User: A negatively charged aspartate sits right beside a stretch of hydrophobic helix surface on this target, the phage gp6-like head-tail connector protein from Aeromonas. These are the two chains.

Target: MYIISENMQKLETEQCTNIDELKNKVQIVHTLTDEDLIRSLKAAFSYAEKYLARKLQRHTIQTCVLLPANTKGQMYMRWGNCELEYITVGGERLEHIKDYRVQRNKLQIEPVPYERELVIQYSCGFSTARGKNQIPDEVIQGILMFAGTLHQTRTDAISEPLKRAVICSENLLRPYRLRG

Starting minibinder: SLNSFFAKFHRLNPMPMLRSRDPKSIKKSIENLKELKKEYPEAEKIIDDAIEKLEEGVSIANVFVFIFRSVLDNQ

Structure prediction before any mutation:
């Protein structure tokens, strides 16, 4: 089973259109601490996503694969909280159980006696929305602890307070870390 | 600015409040957002959505992440 291409897109449910009209306005006076806070949080979220191997918001992933004849396909959906949407061959959807099975994040595709190009689409990642994909509060607390230290020190990335914040953040994140 | 709105929201919701799920903390957070809506009309849609999420039972911590993401997406 050979991956031909993979595309990831964020879901746009959290955007506000009014801010786009303000992007190009005359420079607005604001404190450097406000911008520095935003930067520290961005860094903390990016670090947490990397450490967890999870996305902290919903994404849609479309993976195109080549499945050789007489080969059972196997694929792991990535980034956590995975929900398979469809698998298509030539634009026609495959049937669950008959053509494929899903067990947690593992996808198994039944062999056929000819080569196929599959389009596999799934969603993944945590969400702020109520439900099974909601970010655990402990993960948010770990991120905020780390971001708070980054904001307060405003120094080079490697300092003793920053090293301690990384360790404390990792202790809160570790139970949610995906293996692999 | 949206950055100033977020910074003030962050200051009004310290870590103990973000950890809390009790009705008093949720009510206080909604009150804070309503006051911020008066000060930051540019954040009205984000604030209205955040209040709705709190009323639906979304945790204050997750609403904080929602607001942060919304501010970033509108930079």
């Amino acid at each position: 089973m050979y991956i031909i291409s993979e595309n990831m897109q964020k879901l746009e449910t959290e955007q506000c259109t009014n801010i786009d009209e303000l992007k190009n306005k005359v420079q607005i006076v604001h404190t450097l601490t406000d911008e520095d806070l935003i930067r520290s949080l961005k860094a903390a979220f990016s670090y947490a996503e990397k450490y967890l191997a999870r996305k902290l918001q919903r994404h849609t992933i479309q993976t195109c694969v080549l499945l050789p004849a007489n080969t059972k396909g196997q694929m792991y959906m990535r980034w956590g909280n995975c929900e398979l949407e469809y698998i298509t061959v030539g634009g026609e959807r495959l049937e669950h159980i008959k053509d494929y099975r899903v067990q947690r994040n593992k996808l198994q595709i039944e062999p056929v006696p000819y080569e196929r190009e599959l389009v596999i689409q799934y969603s993944c990642g945590f969400s702020t929305a109520r439900g099974k994909n909601q970010i655990p509060d402990e993960v948010i607390q770990g991120i905020l602890m780390f971001a708070g230290t980054l904001h307060q020190t405003r120094t080079d990335a490697i300092s003793e307070p920053l090293k301690r914040a990384v360790i404390c953040s990792e202790n809160l994140l570790r139970p949610y870390r995906l293996r692999g | 600015s949206l950055n100033s709105f977020f910074a003030k929201f962050h200051r009004l919701n310290p870590m103990p409040m973000l950890r809390s799920r009790d009705p008093k903390s949720i009510k206080k957070s909604i009150e804070n957002l309503k006051e911020l809506k008066k000060e930051y009309p540019e954040a009205e849609k984000i604030i209205d959505d955040a209040i709705e999420k709190l009323e639906e039972g979304v945790s204050i911590a997750n609403v904080f992440v929602f607001i942060f993401r919304s501010v970033l997406d509108n930079q």

How do they meet?

Reply: That aspartate is the target's Asp137, engaged by the binder's Arg21, Ser59 and Asn62. Binder helices 1 and 4 cover the hydrophobic surface, including target Leu37, Ile38, Leu41, Phe45, Ile140 and Leu144. All structures and binding effects here come from computation, not measurement.

User: What happens with binder proline 14 to alanine, in helix 1?

Reply: Predicted affinity rises, and this variant becomes the parent, the design that further replacements build on. Neither residue holds a steady target contact. The pose shifts, and binder Met15 and Arg19 let go of target Leu144 and Gln141, respectively. Contacts don't explain the gain, but alanine may allow a more regular helix, since proline lacks a backbone hydrogen-bond donor.

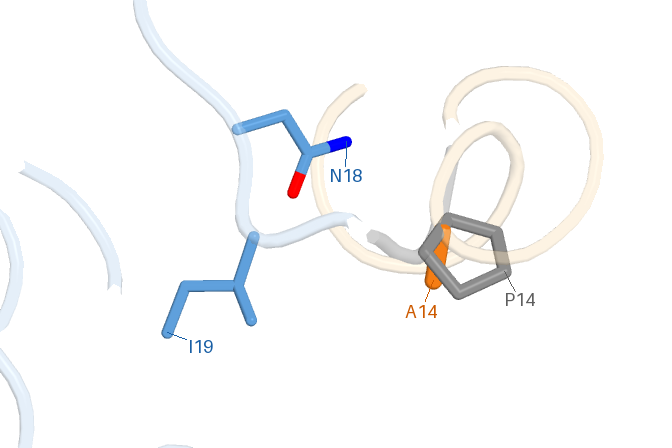
Proline 14 to alanine near target Asn18 and Ile19, with the old binder overlaid on the new pose, the old side chain gray, the new orange and target residues blue. Only one of the repeated predictions is pictured each time, with dashes for its possible hydrogen bonds; only those that persist from model to model count as bonds in the text.

User: And phenylalanine 66 to leucine, in helix 4?

Reply: Predicted binding is essentially unchanged, so the parent stays. Phenylalanine rests against target Thr128, which leucine only grazes. As the pose shifts, binder Phe64 reaches target Leu41 and binder Arg69 hydrogen-bonds to the backbone of target Leu56, perhaps compensating.

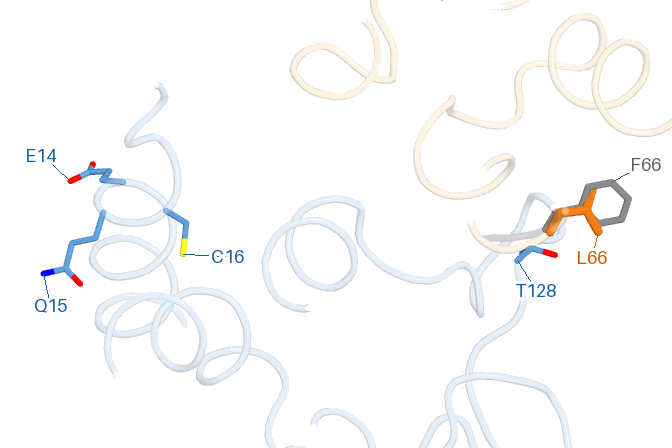
Phenylalanine 66 to leucine, with target Gln15, Cys16 and Thr128.

User: What about arginine 21 to lysine in a loop, plus alanine 61 to valine, asparagine 62 to glutamine and valine 63 to alanine in helix 4?

Reply: The combination is computed to be strongly unfavorable, and the binder cannot be placed reliably. In the parent, Arg21 forms a salt bridge with target Asp137, Ala61 lies against Asp137 and Ile140, and Asn62 bonds to the Ile135 backbone; Val63 has no lasting target contact. Disturbing this cluster may be costly, but no single replacement can be blamed.

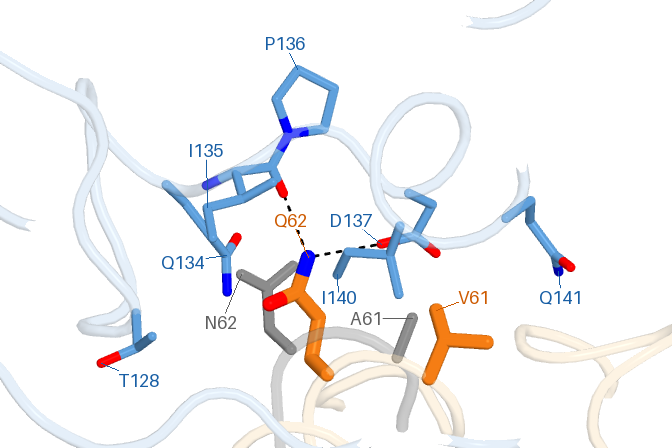
Asparagine 62 to glutamine and alanine 61 to valine, with target Ile135, Asp137 and Ile140.

User: How does isoleucine 67 to tryptophan fare, in helix 4?

Reply: The modelled interface deteriorates sharply, leaving no dependable pose. Ile67 has no steady contact with the target, so it may instead support the binder's own fold, where a bulky indole might not fit.

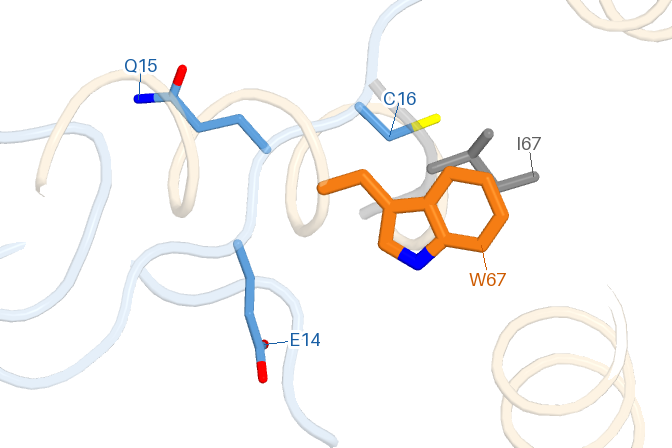
Isoleucine 67 to tryptophan, overlaid on the parent's pose near target Glu14, Gln15 and Cys16.

User: And isoleucine 67 to glycine?

Reply: Predicted affinity falls steeply, again with an uncertain pose. Glycine removes the side chain and tends to loosen helices. Together, the two variants suggest that the fold needs a medium-sized hydrophobic residue here.

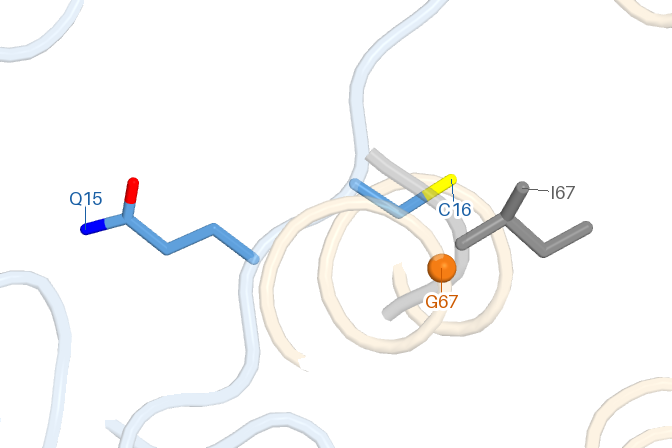
Isoleucine 67 to glycine, overlaid on the parent's pose near target Gln15 and Cys16.

User: What does alanine 61 to methionine do by itself?

Reply: Predicted binding is weaker. Methionine keeps alanine's contacts with target Asp137 and Ile140 and adds Gln141, while binder Phe64 gains target Leu41. These additions don't explain the decline, though fixing such a flexible chain in place may carry a cost.

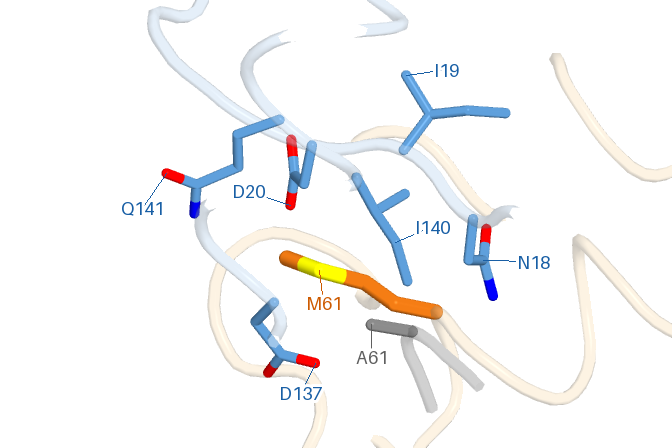
Alanine 61 to methionine, with target Asp137, Ile140 and Gln141.

User: What about histidine 10 to phenylalanine, in helix 1?

Reply: The modelled interface improves greatly, making this the new parent. Histidine only brushes target Val29 and Leu37, whereas phenylalanine nestles against both and reaches Leu144. A nonpolar ring probably suits this greasy patch better than a polar imidazole. The pose also shifts: binder Arg11 gains a salt bridge to target Asp34 and a hydrogen bond to the Leu32 backbone, and binder Leu18 meets target Lys23.

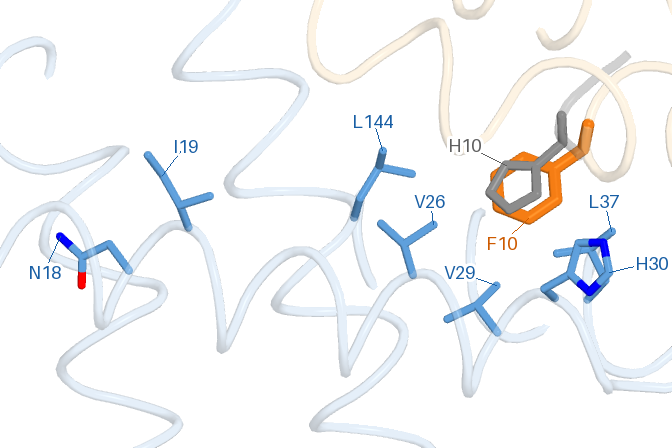
Histidine 10 to phenylalanine, with target Val29, Leu37 and Leu144.

User: And asparagine 62 to glutamine alone?

Reply: Predicted affinity falls. Both amides touch target Gln134 and hydrogen-bond to Asp137 and the Ile135 backbone. Elsewhere, binder Arg21 loses its bond to Gln134, and binder Met15 gains target Lys23. The extra methylene may strain a closely spaced polar network, although position 62's own contacts don't show it.

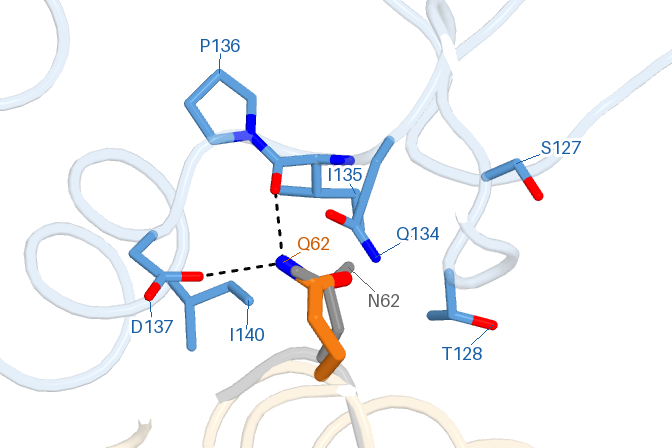
Asparagine 62 to glutamine, with target Gln134, Ile135 and Asp137.

User: Suppose we combine phenylalanine 6 to leucine, phenylalanine 10 to tyrosine, phenylalanine 64 to methionine and phenylalanine 68 to tryptophan, across helices 1 and 4?

Reply: Predicted binding is much weaker. Leu6 keeps target Ile38 but loses Leu41, and Tyr10 trades Val29 and Leu37 for Leu41. Met64 merely skims Leu144, where phenylalanine also covered Leu41, Phe45 and Ile140. Trp68 retains the old contacts, but binder Ser20 and Asn62 lose their bonds to target Asp137. Thinner hydrophobic coverage is a plausible cause, though the replacements can't be separated.

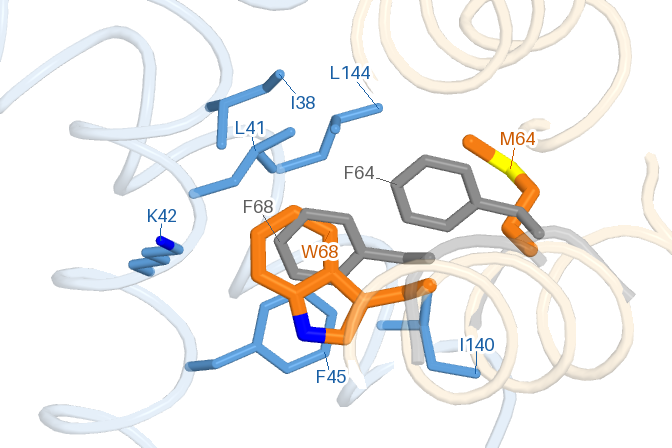
Phenylalanine 68 to tryptophan and phenylalanine 64 to methionine, with target Leu41, Phe45 and Leu144.

User: How about serine 4 to glutamate, early in helix 1?

Reply: This is computed to be highly unfavorable. Either residue makes only glancing contact with target Asp34, but glutamate brings a like charge near it, so repulsion may contribute. Farther away, binder Arg21 and Asn62 lose hydrogen bonds to target Gln134 and Asp137, respectively.

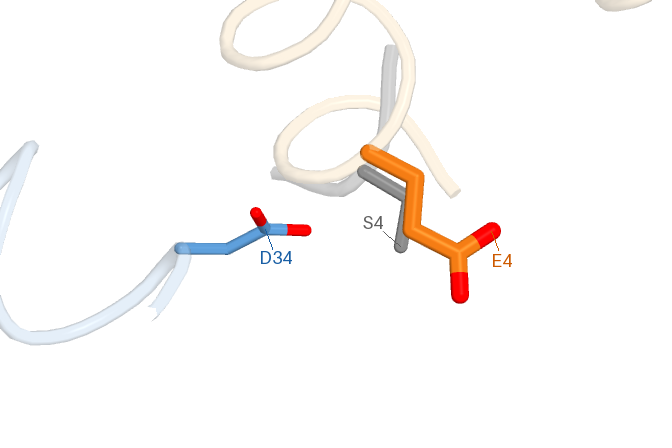
Serine 4 to glutamate, with target Asp34.

User: What comes of alanine 61 to leucine, phenylalanine 66 to histidine, arginine 69 to phenylalanine and leucine 72 to glutamine, all in helix 4?

Reply: Predicted affinity rises, and all four pass into the new parent. Leu61 extends from target Ile140 to Asp137 and Gln141, while His66 keeps the Thr128 contact. Phe69 exchanges arginine's hydrogen bond to Gln57 for close contact with Phe45, Leu56 and Gln57. Gln72 hydrogen-bonds to Lys42, which leucine simply leaned against. Wider nonpolar coverage and a polar partner for the lysine could both help, but no variant isolates either.

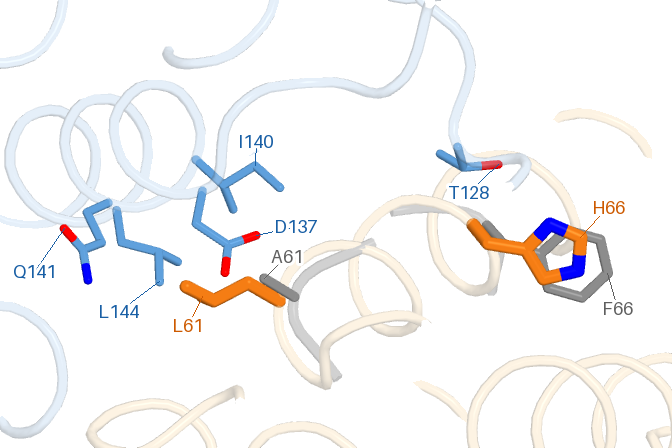
Alanine 61 to leucine and phenylalanine 66 to histidine, with target Thr128, Asp137, Ile140 and Gln141.

User: And arginine 21 to threonine, leucine 61 to serine, phenylalanine 68 to leucine and aspartate 73 to isoleucine?

Reply: The modelled interface deteriorates markedly. Thr21 cannot form the salt bridge to target Asp137, Ser61 retains only Ile140, and Leu68 keeps Phe45 but loses Leu41 and Lys42. Position 73, in helix 4, hardly meets Gln57 either way. Binder Phe10 also loses target Leu144, and binder Asn62 and Phe64 lose Ile140. Lost charge pairing and lost bulk probably both matter.

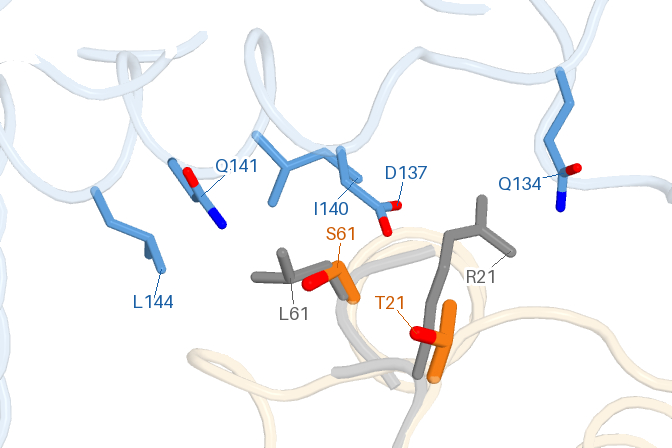
Leucine 61 to serine and arginine 21 to threonine, with target Asp137, Ile140 and Gln141.

User: What about phenylalanine 10 to tyrosine, arginine 11 to lysine, asparagine 62 to glutamine and glutamine 72 to glutamate?

Reply: Predicted affinity drops a long way. Tyr10 gains a hydrogen bond to the backbone of target Val26 but loses Leu144. Lys11 preserves the Asp34 salt bridge without arginine's bonds to the His30 and Leu32 backbone. Gln62 misses Asp137, and Glu72 scarcely reaches Lys42 despite its opposite charge. These similar-looking replacements seem to sacrifice precise geometry.

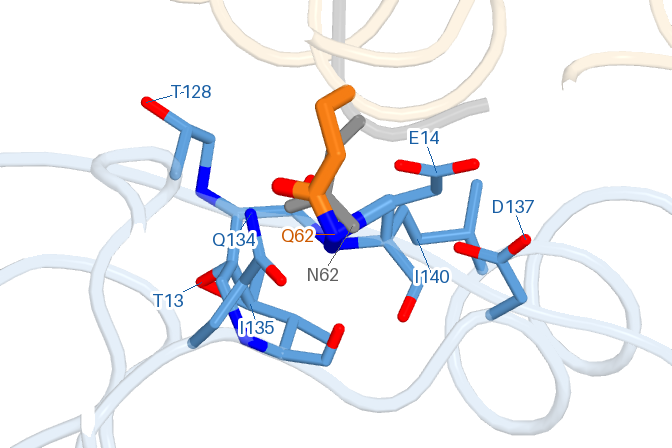
Asparagine 62 to glutamine, with target Gln134, Ile135, Asp137 and Ile140.

User: And arginine 21 to alanine, valine 58 to alanine, asparagine 62 to glutamine and phenylalanine 68 to isoleucine?

Reply: Together they make predicted binding far weaker. Ala21 abandons target Asp137, and Ala58, in a loop, no longer reaches Arg130. Gln62 keeps its hydrogen bonds but loses Ile140. Ile68 loses Lys42, as does binder Gln72. The damage may be spread across these sites.

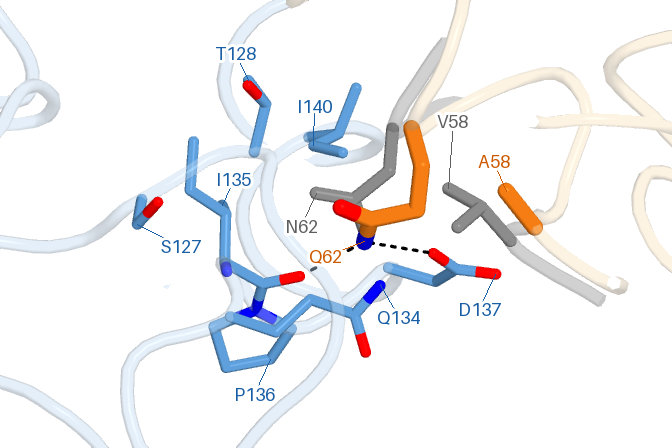
Asparagine 62 to glutamine and valine 58 to alanine, with target Gln134, Ile135, Asp137 and Ile140.

User: What does asparagine 62 to aspartate do?

Reply: The modelled interface deteriorates severely. Aspartate hydrogen-bonds to target Gln134 but gives up the Ile140 contact and the bonds to Asp137 and the Ile135 backbone. Binder Ser59 also loses Asp137. The likely reason is that a hydrogen-bond donor has become a negative charge beside another carboxylate.

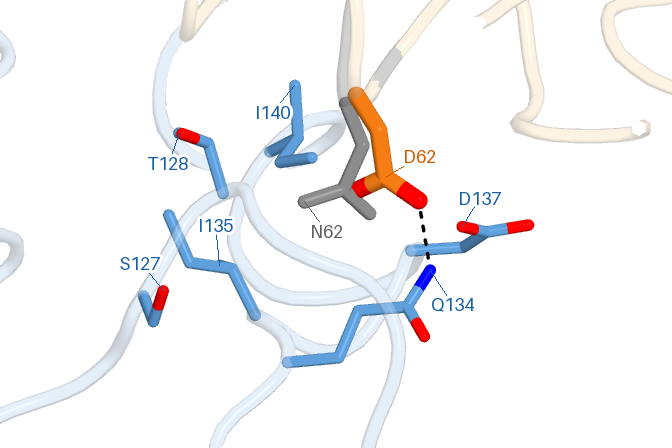
Asparagine 62 to aspartate, with target Gln134, Ile135 and Asp137.

User: And phenylalanine 68 to arginine?

Reply: Predicted affinity falls sharply. Of the ring's target partners, Leu41, Lys42 and Phe45, arginine keeps only Phe45, and binder Gln72 loses its bond to Lys42. A positive charge probably fits poorly on a hydrophobic surface bordered by lysine.

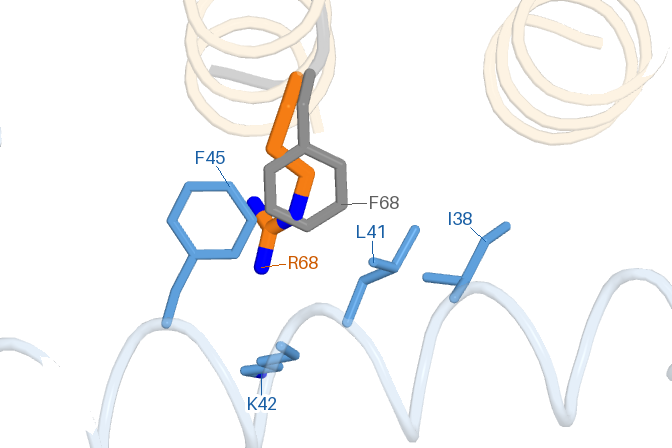
Phenylalanine 68 to arginine, with target Leu41, Lys42 and Phe45.

User: How about alanine 7 to histidine, phenylalanine 10 to threonine and arginine 11 to tyrosine in helix 1, with valine 65 to phenylalanine in helix 4?

Reply: This set is computed to be very unfavorable, and no trustworthy pose emerges. In the parent, Ala7 sits against target Asp34, Phe10 and Arg11 anchor helix 1, and Val65 fits among target Phe45, Thr128, Ile135 and Ile140. Removing anchors while crowding snug positions could explain it, but the individual effects are unknown.

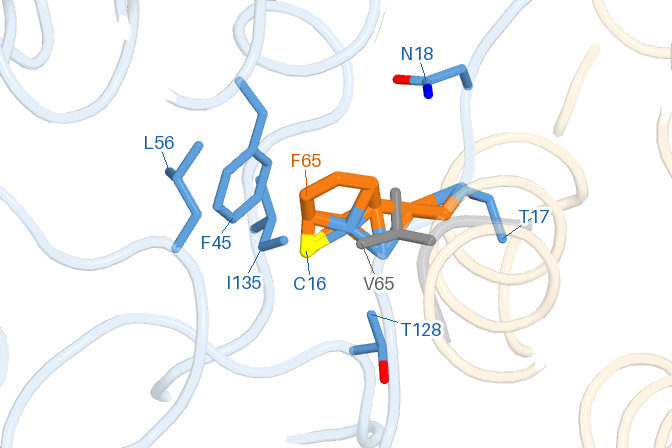
Valine 65 to phenylalanine, with target Phe45, Thr128 and Ile135.

User: And serine 4 to lysine?

Reply: Predicted binding holds about level, and the parent stays. Like serine, lysine only grazes target Asp34 and forms no salt bridge. This position appears to tolerate positive charge without benefiting from it.

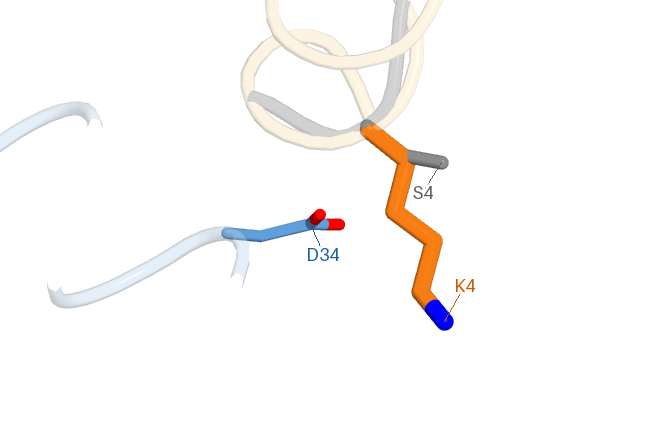
Serine 4 to lysine, with target Asp34.

User: Which design comes out best overall?

Reply: The one carrying Phe10, Ala14, Leu61, His66, Phe69 and Gln72. Its predicted binding is much stronger than the starting design's, and its interface is modelled with confidence.

Final sequence: SLNSFFAKFFRLNAMPMLRSRDPKSIKKSIENLKELKKEYPEAEKIIDDAIEKLEEGVSILNVFVHIFFSVQDNQ

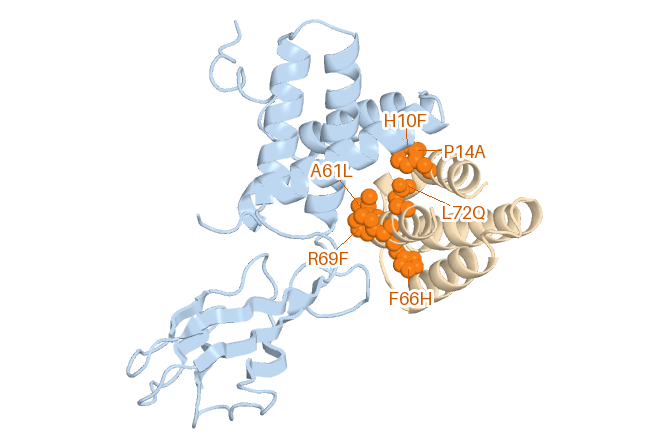
The whole final complex, with the target pale blue, the binder pale orange and side chains that differ from the start as orange spheres.

User: So what does this target want from a binder?

Reply: The predictions favor nonpolar rings over its hydrophobic helices, above all binder Phe10 against target Val29, Leu37 and Leu144, and binder Phe68 against Leu41, Lys42 and Phe45. Binder Phe6, Phe64 and Val65 complete that surface, with Leu61, Phe69 and Gln72 supported only as part of a group.

At the polar edges, they favor a short, neutral amide at binder position 62, with Arg21 and Ser59 also engaging target Asp137, and binder Arg11 engaging target Asp34 and nearby backbone. Alanine 14 and isoleucine 67 seem to help through the binder's own shape.

They argue against negative charge at binder positions 4 and 62, glutamine at 62, methionine at 61, arginine at 68, proline at 14 and drastic size changes at 67.